# Mutations in a nanobody directed at a DUF3768 domain-containing protein

The target, a bacterial DUF3768 domain-containing protein: MTKRNTKLIAQQNDLFRQNYGDTNAQKETGIQGQYCITPGISEMPILEQFKITMAVRNFNNFNKDNDPYGEHDMGSFKHNAESIFWKIDCYDLNYEYGSEDPSDLSKTRRVLTVMCAHEY

The starting nanobody, numbered sequentially along its chain: QVQLQESGGGLVQAGGSLRLSCAASGRGVKFYSVAWFRQTPGKEREFVAAISMNFGITLYADSVKGRLTISRGNAKNTVSLQMNVLKPDDTAVYYCAAIIIVGKVYQLYWGQGTQVTVSS

All structures and binding outcomes here are computed predictions, with no experimental measurement behind them.

## Q107S

The Q107S variant is predicted to lose much of the starting design's affinity. Gln107, in CDR3, lies against target Gln34 and Tyr35, and serine trades this packing for a hydrogen bond to the Tyr35 backbone. Binder Leu108 loses its own backbone bond to Tyr35, and binder Tyr109 its packing there, which may outweigh the gain.

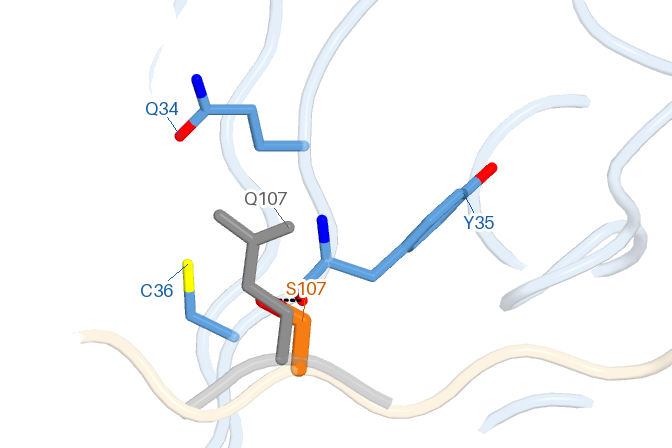
Q107S beside target Gln34, Tyr35 and Cys36, with the old side chain in gray, the new one in orange and target residues in blue. Here and below, any dashes link polar atoms that lie close in one sampled model; the text counts only contacts that most of the models share.

## S33M

Variant S33M is classed as strongly affinity-lowering in the prediction. Ser33, in CDR1, touches target Ile46. With methionine the complex cannot be modelled confidently, so crowding by the longer side chain is only a conjecture.

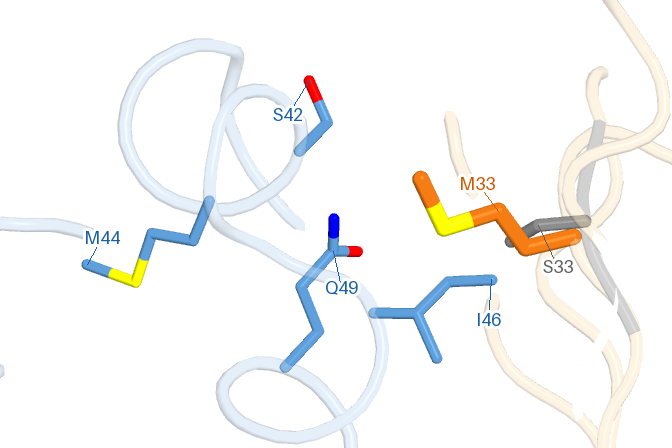
S33M with target Ser42, Met44, Ile46 and Gln49.

## A35F+A98K+Y109V

Per the model, A35F+A98K+Y109V probably impairs recognition severely. In the starting design, Ala35 of CDR1 rests on target Phe50, Ala98 of CDR3 grazes it, and Tyr109 covers target Gly21, Thr23 and Tyr35. The variant has no reliable binding orientation. Bulk and charge near Phe50 could be responsible, but the three mutations cannot be separated.

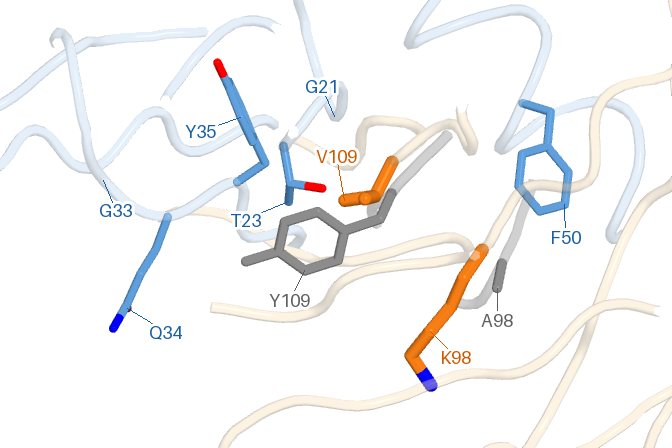
Y109V and A98K laid onto the earlier design's pose, near target Gly21, Thr23, Tyr35 and Phe50.

## I99L

One would expect the I99L variant to bind more weakly than the starting design. Ile99, in CDR3, contacts target Ile37, Gln49 and Phe50, whereas leucine reaches only Ile37. The two side chains are equally large, so the position of the branch probably matters.

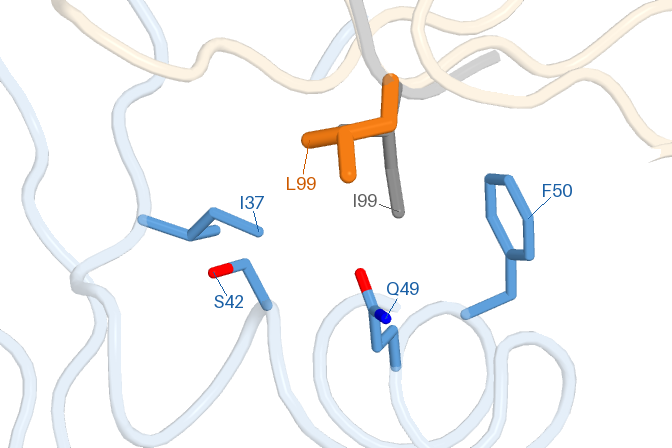
I99L among target Ile37, Ser42, Gln49 and Phe50.

## Q107S+Y109L

Q107S+Y109L seems to diminish predicted affinity sharply. Ser107 again bonds to the backbone of target Tyr35 while binder Leu108 loses its bond there. Leu109 only brushes target Gly21 and Thr23, on which the tyrosine rested, so CDR3 appears to lose support along this stretch.

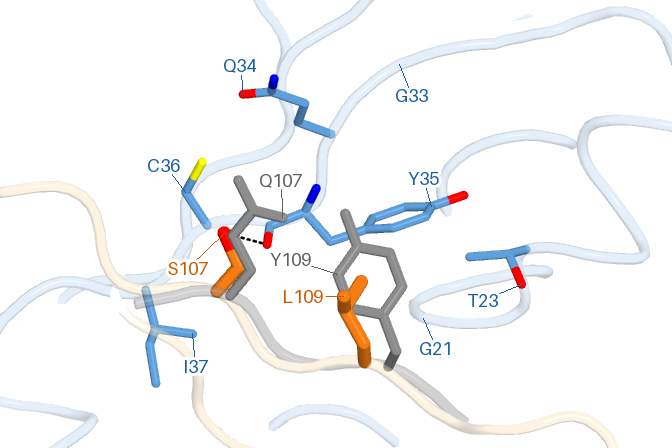
Y109L and Q107S near target Gly21, Thr23, Gln34 and Tyr35.

## S33P

The S33P variant is predicted to lose a great deal of affinity. Proline still touches target Ile46, and binder Phe37 gains target Met54. However, binder Ala50 leaves Ile46, and binder Gln107 and Tyr109 lose their packing on target Tyr35. Proline's constrained backbone may alter how the whole nanobody sits.

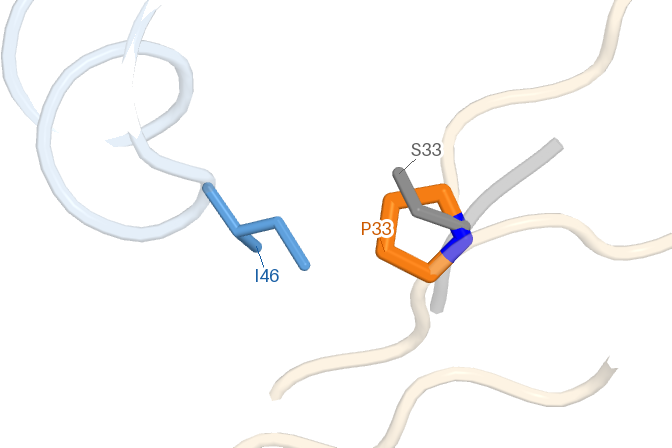
S33P next to target Ile46.

## T58R+I99T+L108F

Variant T58R+I99T+L108F is classed as affinity-enhancing in the prediction. Thr99 exchanges isoleucine's packing for a hydrogen bond to target Gln49, keeping a branched shape while adding a hydroxyl. Phe108 retains leucine's contacts with target Tyr20 and Thr53 and its backbone bond to Tyr35, though not the contact with Phe50. Binder Tyr109 gains a bond to the Tyr35 backbone, and binder Ala35 replaces Ser33 and Ala50 against target Ile46.

Position 58, in CDR2, has no lasting target contact with either residue. No mutation can be credited alone, and all three are carried forward.

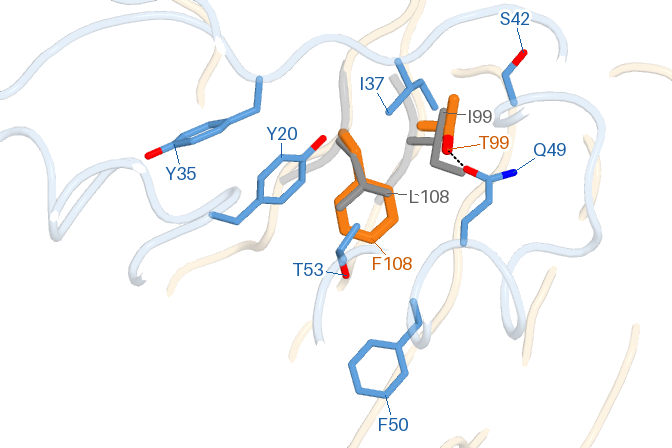
L108F and I99T among target Tyr20, Tyr35, Gln49, Phe50 and Thr53.

## Y32K+Y109L

Per the model, Y32K+Y109L probably enhances recognition over the best design so far. Lys32, in CDR1, keeps tyrosine's contact with target Ser42 and adds a salt bridge to Glu43, while binder Ser33 returns to target Ile46. Leu109 touches only target Gly21, giving up Thr23 and Tyr35. The charge pairing is a plausible source of the gain, although it is not tested alone. Both mutations are kept.

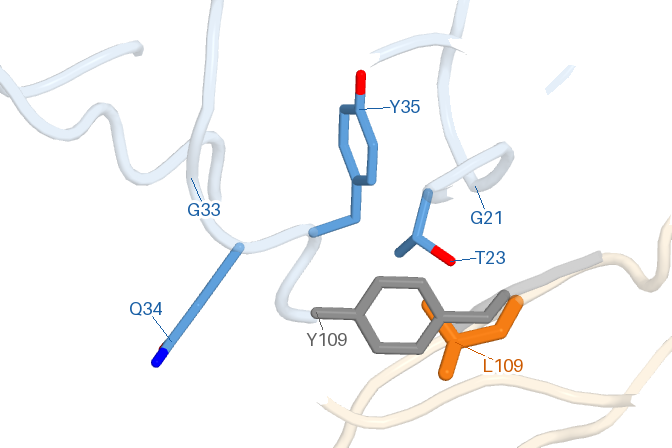
Y109L near target Gly21, Thr23 and Tyr35.

## S33L

One would expect the S33L variant to bind more weakly than the best design so far. Leucine meets target Ile46 as serine does, but binder Phe108 loses contact with target Phe50. Together with methionine and proline, this suggests that position 33 favors a small residue with an unconstrained backbone.

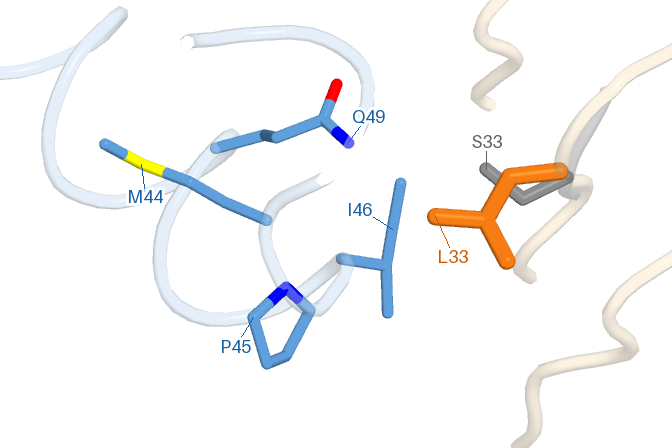
S33L beside target Pro45, Ile46 and Gln49.

## Q107S

Q107S, applied to the best design so far, seems to enhance predicted affinity, and it is retained. As before, serine replaces glutamine's packing, here on target Tyr35 and Cys36, with a bond to the Tyr35 backbone, and binder residue 108 loses its backbone bond. Binder Val105 also loosens from Cys36.

This time, however, binder Gln1 packs on target Gln34 and bonds to the Tyr35 backbone, and binder Thr99 adds packing on target Gln49. The ring of binder Phe108 now lies among target Ile37, Ile46, Gln49, Phe50 and Thr53. These compensations may explain why a mutation that harms the starting design helps here.

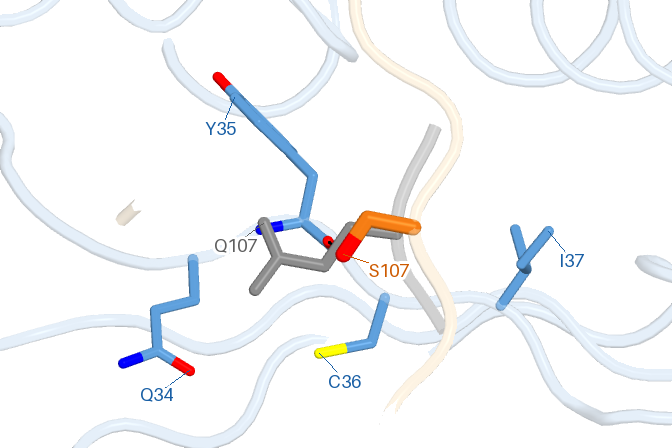
Q107S beside target Gln34, Tyr35, Cys36 and Ile37.

## T99I+F108Q

The T99I+F108Q variant is predicted to lose much of the affinity of the best design so far. Ile99 packs on target Ile37 and Phe50 but cannot form threonine's bond to Gln49. Gln108 bonds to target Thr53 and the Tyr35 backbone, yet leaves Ile37, Ile46 and Gln49, and binder Gln1 loses Gln34 and Tyr35. The new polar bonds apparently do not repay these losses around a largely hydrophobic site.

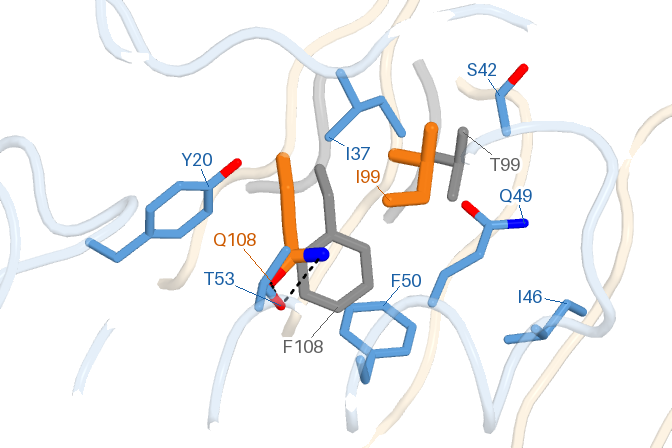
F108Q and T99I among target Ile37, Ile46, Gln49, Phe50 and Thr53.

## S107K+F108Y

Variant S107K+F108Y is classed as strongly affinity-lowering in the prediction. Lys107 merely skims target Gln34, Tyr35 and Cys36, without serine's hydrogen bond, and binder Gln1 loses its hold there. Tyr108 touches only target Tyr20 and Thr53. Its hydroxyl may be unwelcome near Ile37, Ile46 and Phe50, or the lysine may displace the loop.

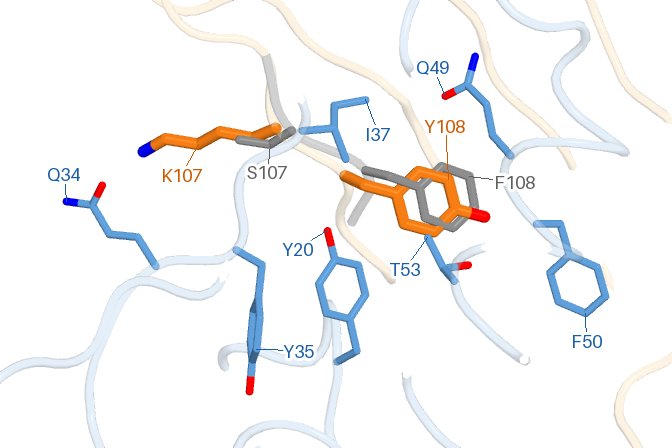
F108Y and S107K near target Tyr20, Tyr35, Phe50 and Thr53.

## Y106V+S107T+L109Y

Per the model, Y106V+S107T+L109Y probably impairs recognition severely. Val106, in CDR3, keeps the backbone bond and packing with target Ile37 but falls short of Pro39 and Ser42. Thr107 packs on target Tyr35 and Cys36 without serine's bond, and Tyr109 exchanges Tyr35 for Thr23. Binder Phe108 regains its backbone bond to Tyr35, but binder Gln1 loses its bond there and Thr99 leaves target Gln49.

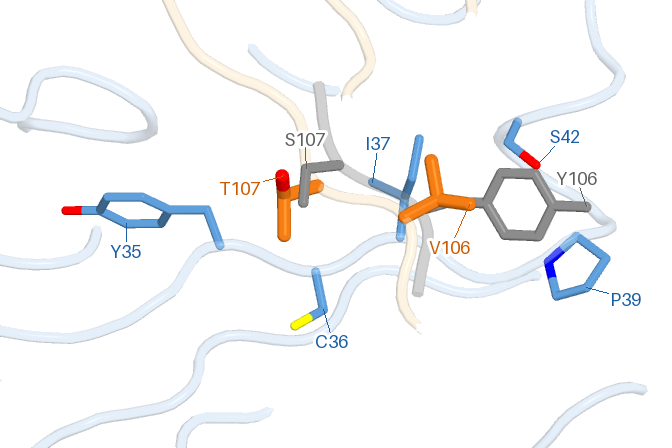
Y106V and S107T along target Tyr35, Cys36, Ile37, Pro39 and Ser42.

## M53Q

One would expect the M53Q variant to bind about as tightly as the best design so far. Neither side chain at this CDR2 position has a persistent target contact, which fits the lack of effect. The mutation is not adopted.

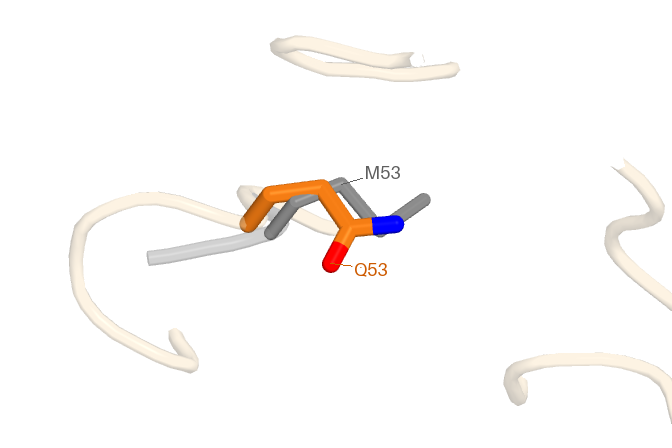
M53Q, with no target residue close enough to be drawn.

## Y106V+S107Y

Y106V+S107Y seems to diminish predicted affinity. Valine again holds target Ile37 but gives up Pro39 and Ser42. Tyr107 lies on target Gln34 and Cys36 in place of serine's bond to Tyr35. Binder Gln1 loses Gln34 and Tyr35, perhaps crowded out by the ring, and the restored backbone bond from binder Phe108 to Tyr35 appears insufficient to compensate.

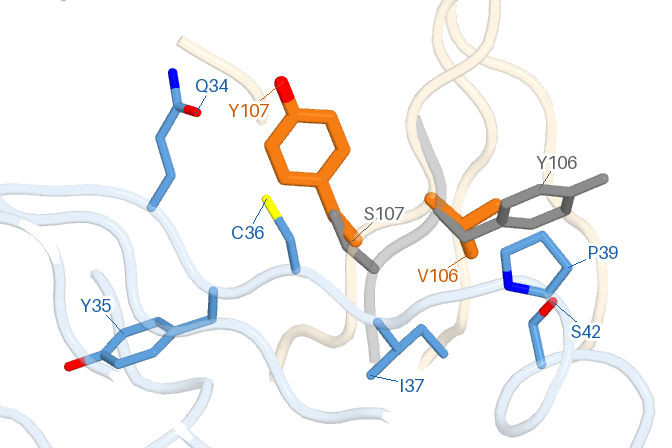
Y106V and S107Y near target Gln34, Cys36, Ile37, Pro39 and Ser42.

## S33L+V105Y+L109W

The S33L+V105Y+L109W variant is predicted to lose a great deal of affinity. Leu33, already unfavorable alone, still touches target Ile46. Tyr105, in CDR3, has no stable contact where valine grazes target Cys36. Trp109 adds target Thr23 to leucine's Gly21 and Tyr35, but binder Gln1 moves from target Gln34 and Tyr35 to Gln26. The larger side chains thus bring little extra contact and may disturb the existing fit.

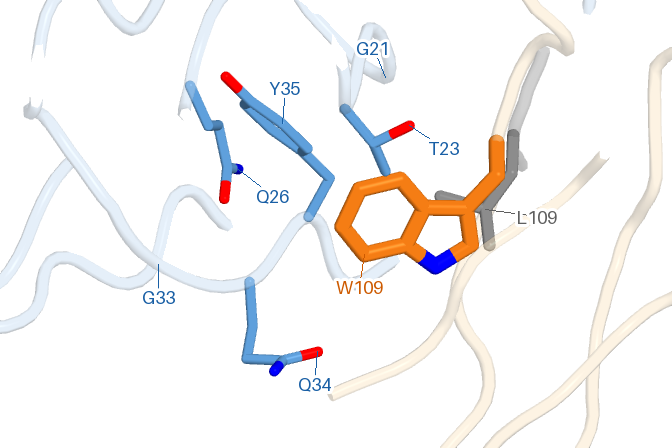
L109W near target Gly21, Thr23, Gln26 and Tyr35.

## S107Q+L109Y

One would expect S107Q+L109Y, which restores two starting residues, to weaken binding relative to the best design so far. Gln107 packs on target Tyr35 and Cys36, Tyr109 adds Thr23, and binder Phe108 recovers its backbone bond to Tyr35. Serine's bond disappears, however, as do the contacts of binder Gln1 with Gln34 and Tyr35 and of binder Ser33 with target Ile46. The smaller pair probably leaves the binder's N-terminus more room.

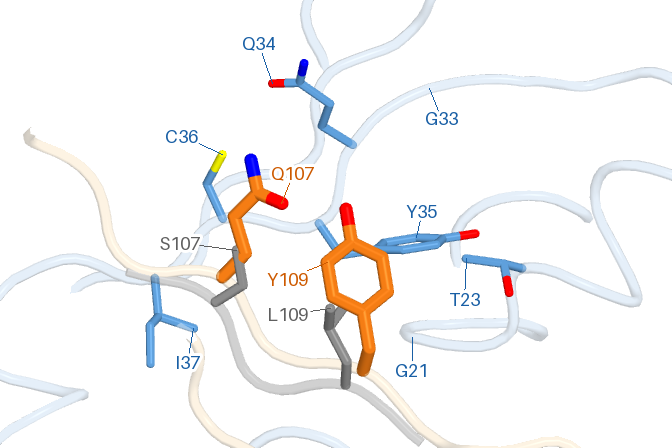
L109Y and S107Q near target Gly21, Thr23, Tyr35 and Cys36.

## V105I+Y106S+S107R

Per the model, V105I+Y106S+S107R probably impairs recognition severely. Ile105 packs on target Cys36, and Arg107 lies along Gln34, Tyr35 and Cys36 with a hydrogen bond to Gln34. Against this, Ser106 holds target Ile37 but lacks tyrosine's reach to Pro39 and Ser42. The bonds from binder positions 1 and 107 to the Tyr35 backbone also disappear, and the added packing seems a poor substitute.

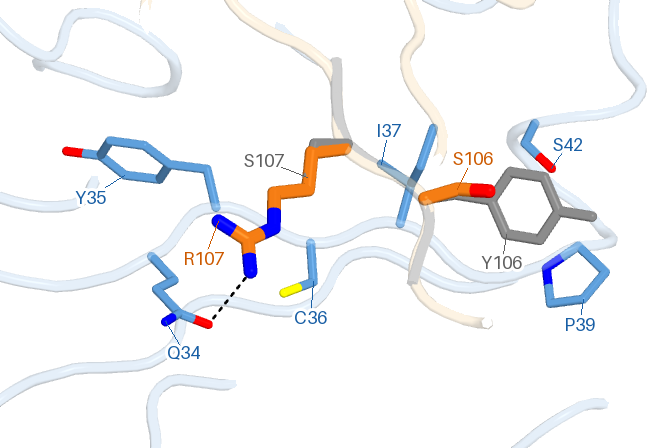
Y106S and S107R along target Gln34, Tyr35, Ile37, Pro39 and Ser42.

## T99A+F108L+L109N

T99A+F108L+L109N seems to diminish predicted affinity sharply. Ala99 has no hydroxyl for target Gln49 and only grazes Ile46 and Phe50. Leu108 keeps most of phenylalanine's partners but loses Ile46, while Asn109 leaves target Tyr35 and hardly reaches Gly21. The nanobody shifts on the target, with binder Gln1 losing Gln34 and Tyr35 and binder Lys32 losing its packing on Ser42, so the cost cannot be assigned to one mutation.

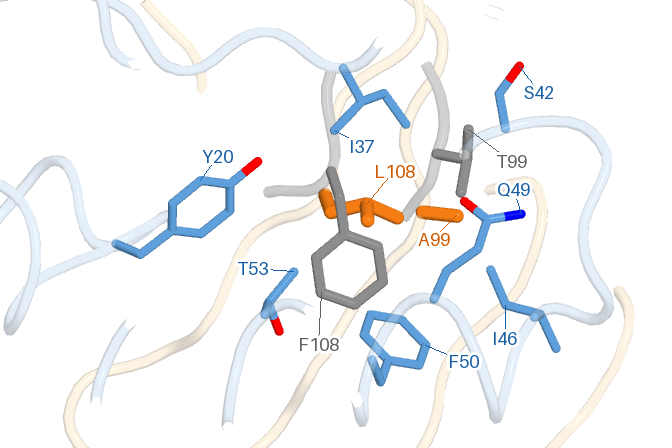
F108L and T99A among target Ile37, Ile46, Gln49, Phe50 and Thr53.

## What the target asks of a binder

The best design overall carries Y32K+T58R+I99T+Q107S+L108F+Y109L. Its interface is modelled confidently, and its predicted binding is far better than that of the starting design.

Its sequence is: QVQLQESGGGLVQAGGSLRLSCAASGRGVKFKSVAWFRQTPGKEREFVAAISMNFGIRLYADSVKGRLTISRGNAKNTVSLQMNVLKPDDTAVYYCAATIIVGKVYSFLWGQGTQVTVSS

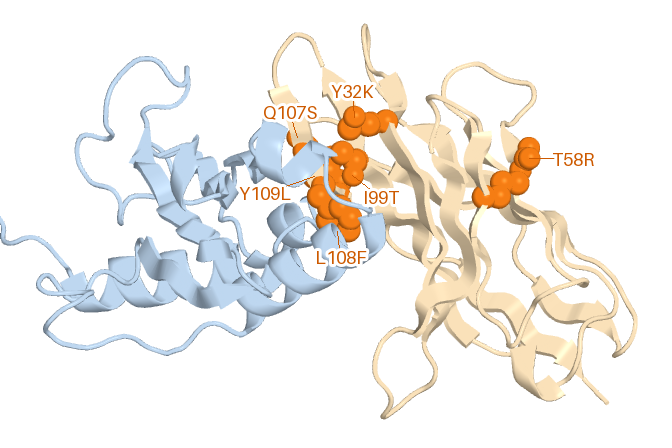
The whole final complex, with the target in pale blue, the binder in pale orange and side chains that differ from the start as orange spheres.

The predictions favor a CDR3 that follows the target strand from Gln34 to Ile37 and packs against the helix bearing Ile46, Gln49, Phe50 and Thr53. In the binder, this means phenylalanine at 108 for the hydrophobic site, threonine at 99 to bond with target Gln49, and tyrosine at 106 to reach target Pro39 and Ser42. Serine at 107 bonds to the target's Tyr35 backbone and appears to admit binder Gln1, but it helps only once other mutations are in place. Leucine suffices at 109.

Around this core, the favored design keeps small residues at binder positions 33 and 35 against target Ile46. Binder Lys32 rests on target Ser42, although its salt bridge to Glu43 does not persist in the final model. In the framework, Phe37 and Phe47 cover target Leu47, and Trp110 packs on target Gly21 and Phe50 with a backbone bond to Gly21. These framework residues are untested, as is binder Arg45, which lies near the like-charged target Arg57.

The predictions disfavor bulk or proline at binder position 33. Mostly on the evidence of combined mutations, they also disfavor shortening Tyr106, enlarging Ser107, removing the hydroxyl of Thr99 or placing a polar group at 108. Additional local contacts are generally not expected to help when they come at the cost of this arrangement.